Client: My target is a GCN5-related N-acetyltransferase from Frankiaceae, with this sequence: MNRTSESATVVVVTHSFEIRTLEHGEWALLRQLRLRALREAPEAFGPSVRRERLRTASYWHEQMNLCRWFVAEAGRGQIGFAAGSAPLADHVDERHLLSLWVSPDWRRRGVARQLIEAVASWAAADSARSLSLWVFEQNKAAINVYERLGFTGTGHSKPFDSRQEMRMIMSVLGRRPETGTHPAEF

The starting design is a 64-residue minibinder: MSLEEVKEYFLPFYREYINGKLTEKEKKIFKKLYKKYRPYFDQDKELRLIYFLLNYDFDFFFFI

How does it sit on the target?

Consultant: Every structure and binding change I describe is a computed prediction, not an observation. On the binder's first helix, Y14 lies against target L88, H91 and H96, while binder R15 forms a salt bridge with target D90. On the third helix, binder L49, I50, F52 and L53 cover a largely hydrophobic patch that includes target L66, L88 and L98. The binder ends in a greasy tail, F60 through I64, which reaches target F45, L100, W134 and their surroundings.

Client: The first trial is Y14N/F58D. Would that make it worse at binding the target, or better?

Consultant: Far worse, by prediction. In the first helix, N14 still touches target L88 but loses the tyrosine's contacts with target H91 and H96, including a hydrogen bond to H96. In the third helix, F58 rests against target R34, L38, P47 and E52, whereas D58 only grazes target R51 and F160. Losing either ring could be costly, and this trial cannot separate them. The starting design remains the incumbent, meaning the best so far.

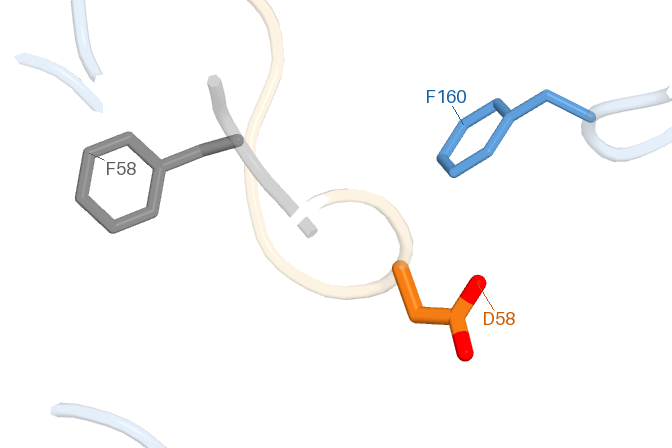
F58D near target F160, with the old binder laid onto the new pose, the old side chain in gray, the new one in orange and target residues in blue. Only one of the repeated predictions is pictured each time, with dashes for its possible hydrogen bonds; a bond that most other predictions lack is treated as absent in the text.

Client: Is binding preserved, improved or reduced following Y56M?

Consultant: It is predicted to be preserved. Methionine at this third-helix position keeps the contact with target L98 but gives up the hydrogen bond to target S99. Elsewhere, binder F62 gains a backbone hydrogen bond with target L100, while binder F52 and F58 lose some packing. These changes may offset each other, and the incumbent stays.

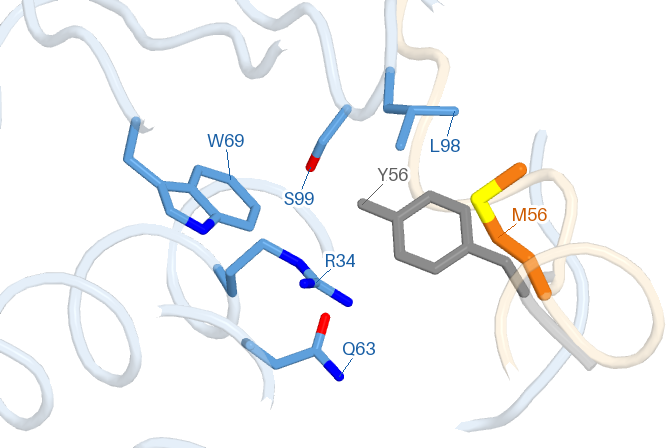
Y56M among target R34, Q63, W69, L98 and S99.

Client: Would E46D make the binder better?

Consultant: Probably, yes; predicted binding improves. Both glutamate and aspartate at this third-helix position lie against target L88 and A89 and hydrogen-bond to the A89 backbone, so the contacts don't explain the gain. Perhaps the shorter side chain gives up less freedom to make the same interaction. E46D is carried forward in the new incumbent.

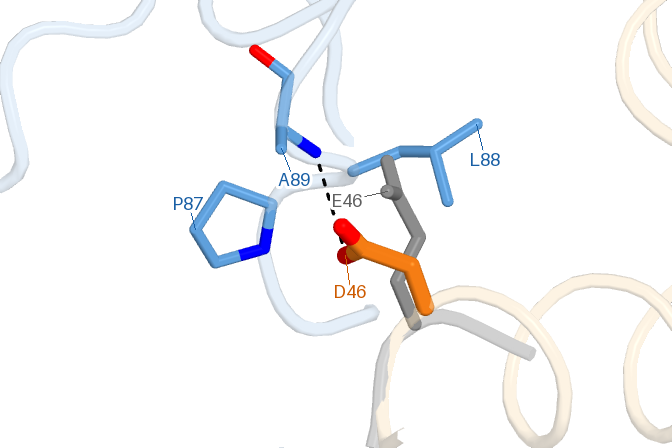
E46D beside target P87, L88 and A89.

Client: Hypothetically, would I64F make binding worse or better?

Consultant: Neither, in the model. The binder's last residue, I64, nestles among target L100, A112, A142 and V145, and phenylalanine retains only V145. Meanwhile binder F60 picks up target L100, which suggests the tail can rearrange to compensate. The substitution is not kept.

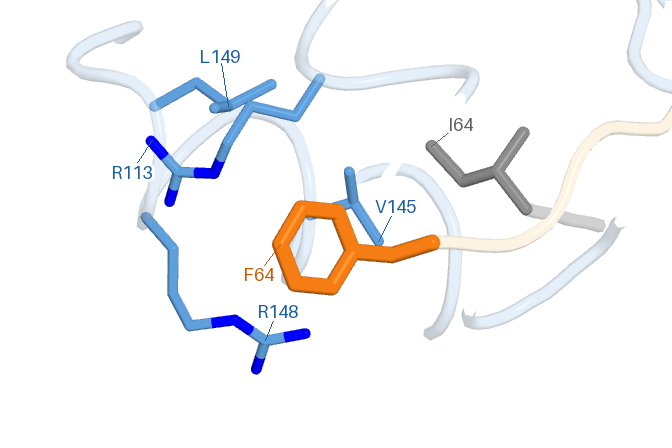
I64F with target R113, V145, R148 and L149, the old binder laid onto the new pose.

Client: After L11Y/F61L, is binding preserved, improved or reduced?

Consultant: Preserved, according to the prediction. In the first helix, Y11 leans on target D90 just as leucine does. In the incumbent's tail, F61 contacts target L97, L100 and L133, and its backbone hydrogen-bonds to target N139; L61 merely brushes target L100 and W101. That so much can go at no evident cost hints that this tail arrangement contributes little. The incumbent is unchanged.

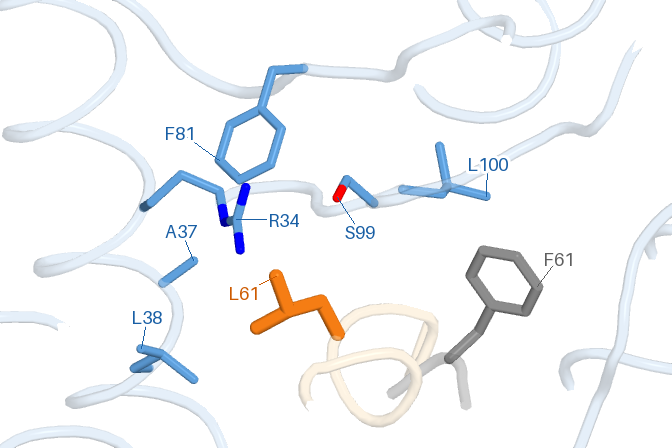
F61L with target R34, L38, S99 and L100, the old binder laid onto the new pose.

Client: Would L53R/F60Y make a better binder?

Consultant: Probably not; predicted binding is worse. L53, on the third helix, sits against target H96 and L98. Arginine leaves L98 and hydrogen-bonds to H96, while binder Y14 loses both its packing and its hydrogen bond with that histidine. In the tail, Y60 keeps target F160 and adds target F136 and E165. My inference is that arginine displaces Y14 from a useful partner, though neither substitution is tested alone. Both are dropped.

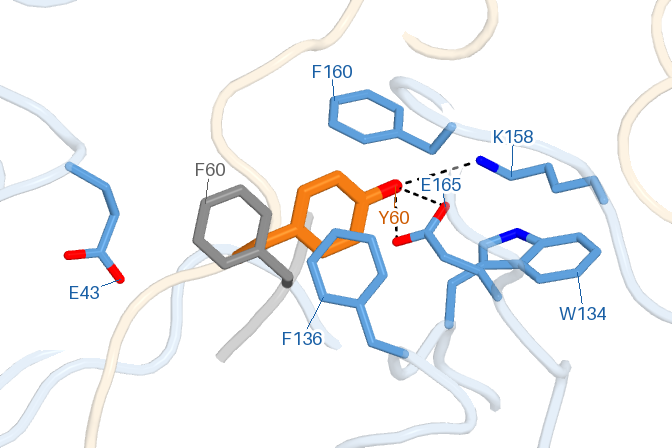
F60Y among target W134, F136, K158, F160 and E165.

Client: And F61L by itself, worse or better?

Consultant: Neither is expected. Leucine again surrenders the phenylalanine's contacts, keeping just a glancing touch on target L100, while binder F58 gains contact with target R34. This incumbent appears not to need a ring at position 61, but leucine offers no advantage, so F61 stays.

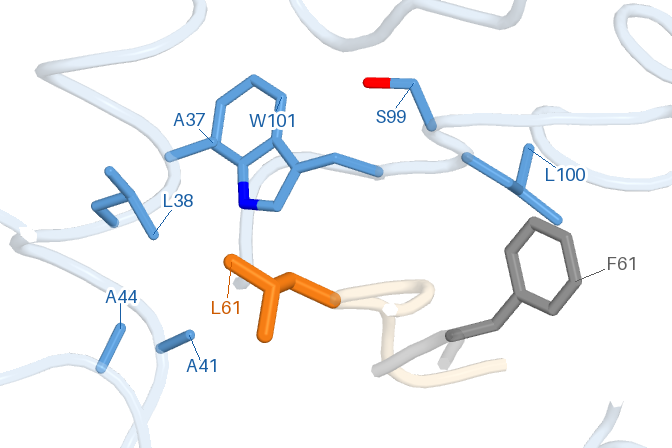
F61L near target L38, A41, S99, L100 and W101.

Client: Does Y14W/F58I preserve, improve or reduce binding?

Consultant: It greatly reduces predicted binding. W14 covers the same target residues as tyrosine, L88, H91 and H96, but lacks the hydrogen bond to H96. Binder D46 also loses its bond to the target A89 backbone. F58 has no consistent partner in this incumbent, and I58 hardly reaches target E165. I therefore suspect the bulky tryptophan of unsettling its neighborhood, although I58 may share the blame. Neither is retained.

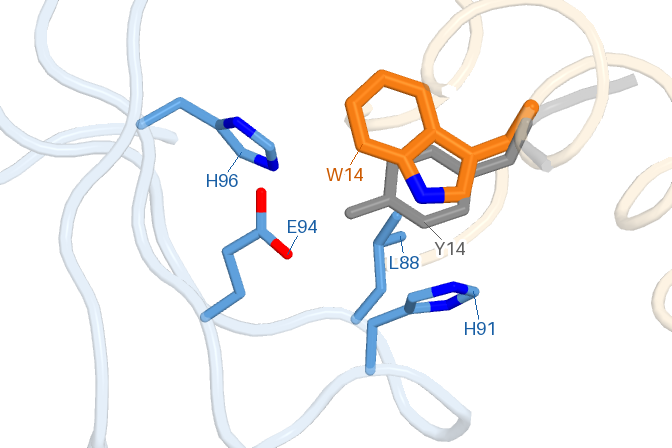
Y14W against target L88, H91, E94 and H96.

Client: Would G20L/D46P improve the binder?

Consultant: Probably not; it looks far worse in the prediction. Binder G20, in the loop after the first helix, skims target W134, S157 and K158, while binder D46 holds the target A89 backbone. The variant cannot be placed reliably on the target, so there are no new contacts to compare. In general, glycine allows turns that leucine resists, and proline can disrupt a helix and has no side-chain group for hydrogen bonding. Either could matter, and the incumbent stands.

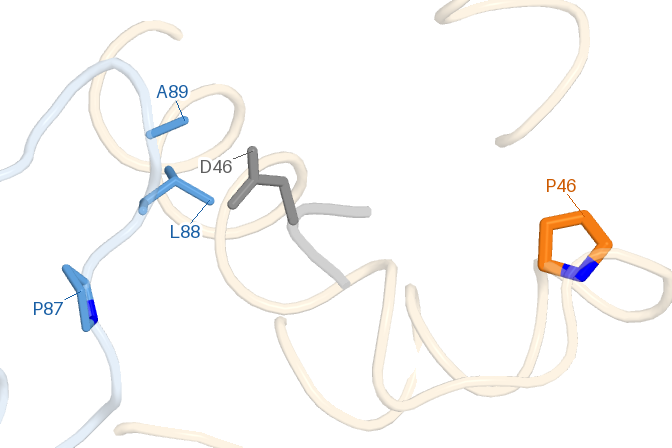
D46P beside target P87, L88 and A89, the variant laid onto the earlier design's pose.

Client: Would Y56V leave it worse at binding, or better?

Consultant: Neither, as computed. The short valine loses tyrosine's contact with target L98 and its hydrogen bond to target S99, and finds no lasting replacement. Binder F63 gains packing against target V102 and A112, which may compensate. As with methionine, position 56 seems tolerant in this pose. Tyrosine stays.

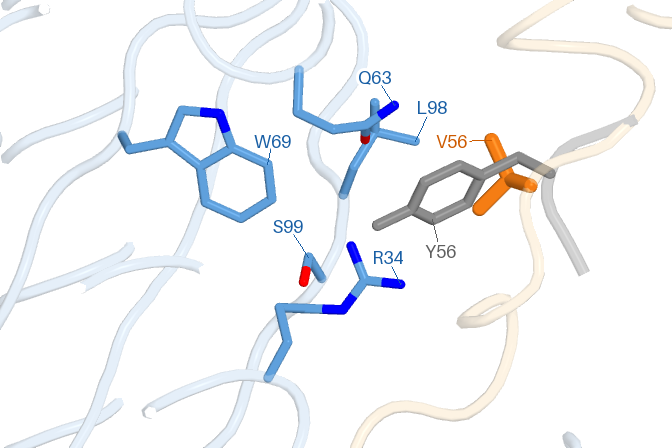
Y56V with target R34, Q63, W69, L98 and S99.

Client: Is binding preserved, improved or reduced following F58Y?

Consultant: Modelled binding is preserved. Phenylalanine has no stable contact here, and tyrosine only brushes target R34 and S99, so the added hydroxyl seems to find little to do. Binder F60 and F62 both gain contact with target F45, without a net benefit. The incumbent remains.

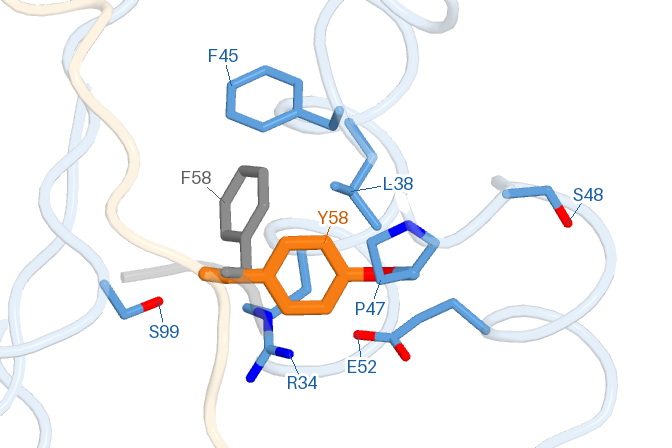
F58Y near target R34, L38, F45, E52 and S99.

Client: Would Y14S make the binder better?

Consultant: Probably not; it is predicted to bind worse. Serine retains target L88 but loses target H91 and H96, its hydroxyl apparently too close to the backbone to replace tyrosine's hydrogen bond. Packing around target L88 reshuffles, and binder D46 loses its bond to target A89. This trial isolates position 14 and, alongside the asparagine and tryptophan variants, suggests that the site favors a ring and a well-placed hydroxyl together. Y14 is kept.

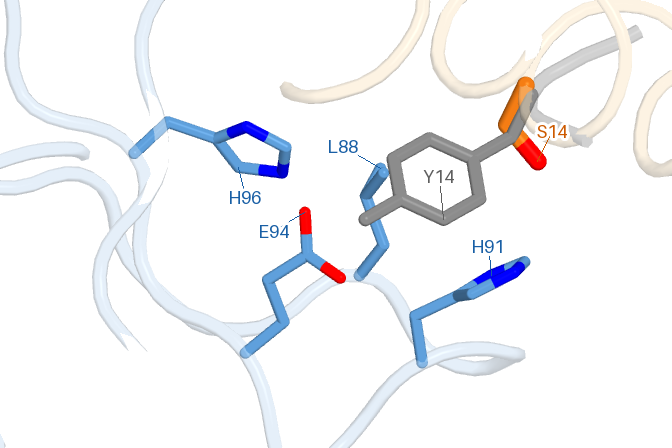
Y14S beside target L88, H91, E94 and H96.

Client: Hypothetically, would Y17W/F60G make binding worse or better?

Consultant: Better, the model predicts. On the first helix, Y17 touches and hydrogen-bonds to target W134; tryptophan gives up that bond but spans target W134 and H96. In the tail, F60 rests on target F160, whereas G60 only skims target F45 and F160. The pose shifts, with binder Y56 gaining packing against target R34 and S99, and binder F61 against target F45, while binder L53 and I64 each lose some contact. The broader ring, a more flexible tail or both could be responsible. Both substitutions join E46D in the new incumbent.

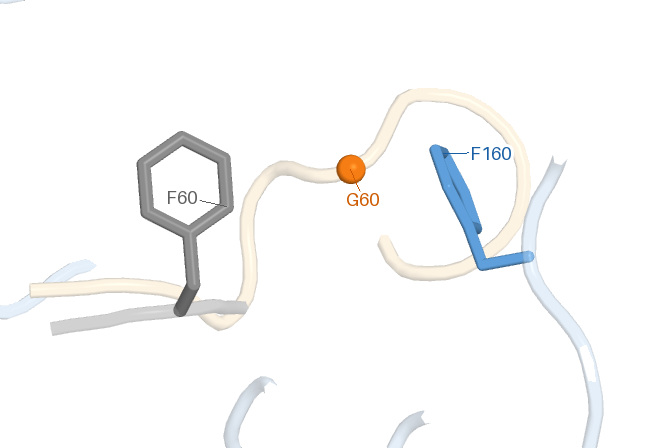
F60G near target F160, the old binder laid onto the new pose.

Client: With Y56R, is binding preserved, improved or reduced?

Consultant: Reduced, by prediction. Y56 now lies against target R34, L98 and S99 and hydrogen-bonds to R34 and S99. Arginine keeps only L98, and its positive charge may be unwelcome near target R34. The pose moves, binder D59 loses its salt bridge with target R51, and binder F61 leaves target F45 and S48. The earlier tolerance at position 56 may belong to the earlier pose. The incumbent holds.

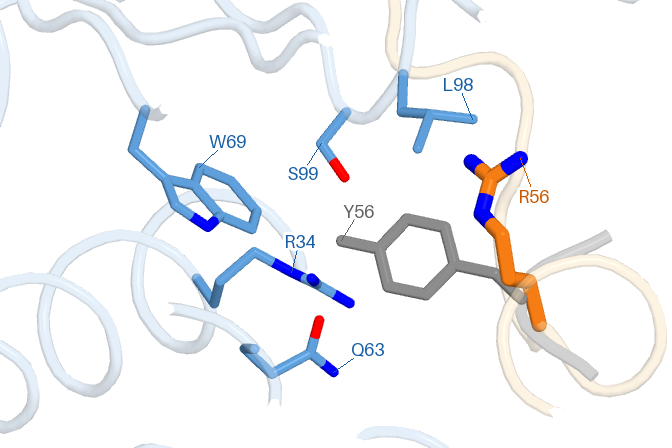
Y56R among target R34, Q63, W69, L98 and S99.

Client: Would D57M make it a better binder?

Consultant: Probably not; computed binding is worse. D57, on the third helix, forms a salt bridge with target K158, though it also sits near the like-charged target E165. Methionine removes both interactions and only grazes target S48 and F160. As the pose shifts, binder Y56 loses target R34 and binder D59 loses target R51. New hydrophobic contacts from binder L53 and F58 apparently fail to make up for those polar ones, so D57 stays.

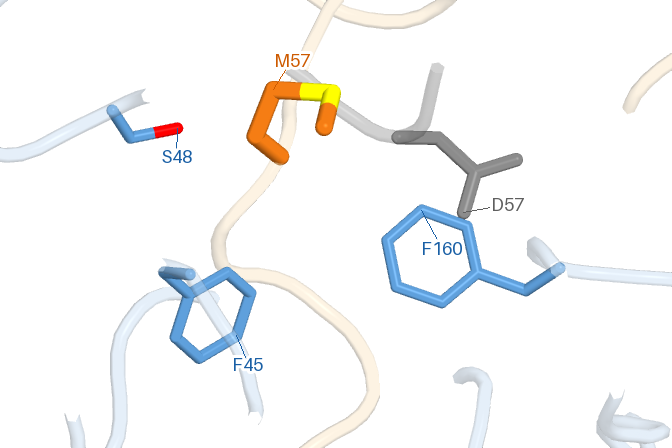
D57M with target F45, S48 and F160, the old binder laid onto the new pose.

Client: Would Y56M/F61L make binding worse or better?

Consultant: Worse, in the prediction. M56 keeps target L98 but loses the hydrogen bonds to target R34 and S99. F61 now sits among target R34, L38, F45, S48 and E52, with a backbone hydrogen bond to target S99; L61 moves to target L97, L100, L133 and Y146. The pose changes, and binder D57 swaps target K158 for R51, which binder D59 loses. Each substitution is neutral alone in an earlier design, so the cost may come from combining them or from the new roles of these rings. Neither is adopted.

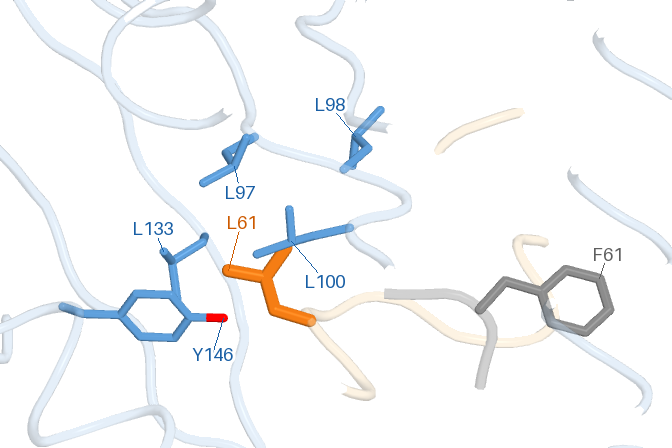
F61L with target L97, L98, L100, L133 and Y146, the old binder laid onto the new pose.

Client: Which design comes out best overall?

Consultant: The one carrying Y17W/E46D/F60G. It is predicted to bind far better than the start, with a confidently modelled interface. Its sequence is: MSLEEVKEYFLPFYREWINGKLTEKEKKIFKKLYKKYRPYFDQDKDLRLIYFLLNYDFDGFFFI

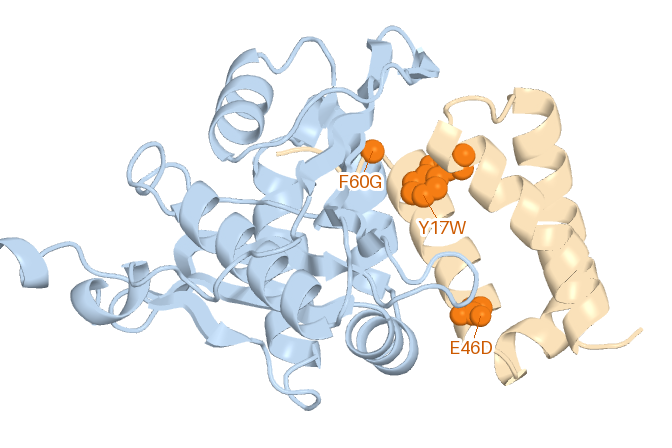
The whole final complex, with the target in pale blue, the binder in pale orange and side chains that differ from the start as orange spheres.

Client: So what does this target want from a binder?

Consultant: The predictions favor a firm hold around target L88, A89 and H96. That means tyrosine at binder position 14, packing against and hydrogen-bonding to H96, and aspartate rather than glutamate at 46, bonding to the A89 backbone. Hydrophobic side chains at binder positions 49, 50, 52 and 53 cover the adjoining surface, including target L66 and L98, though none is tested alone. Tryptophan at 17 and glycine at 60 are favored as a pair.

In the resulting pose, the predictions prefer binder Y56 against target R34 and S99, binder D57 paired with target K158, and probably binder F61 against target L38 and F45. They argue against replacing Y14, putting arginine at 56 or methionine at 57, and against L53R/F60Y and G20L/D46P. Swapping one greasy tail residue for another brings no predicted gain, and a substitution tolerated in one pose needs checking again once the pose shifts.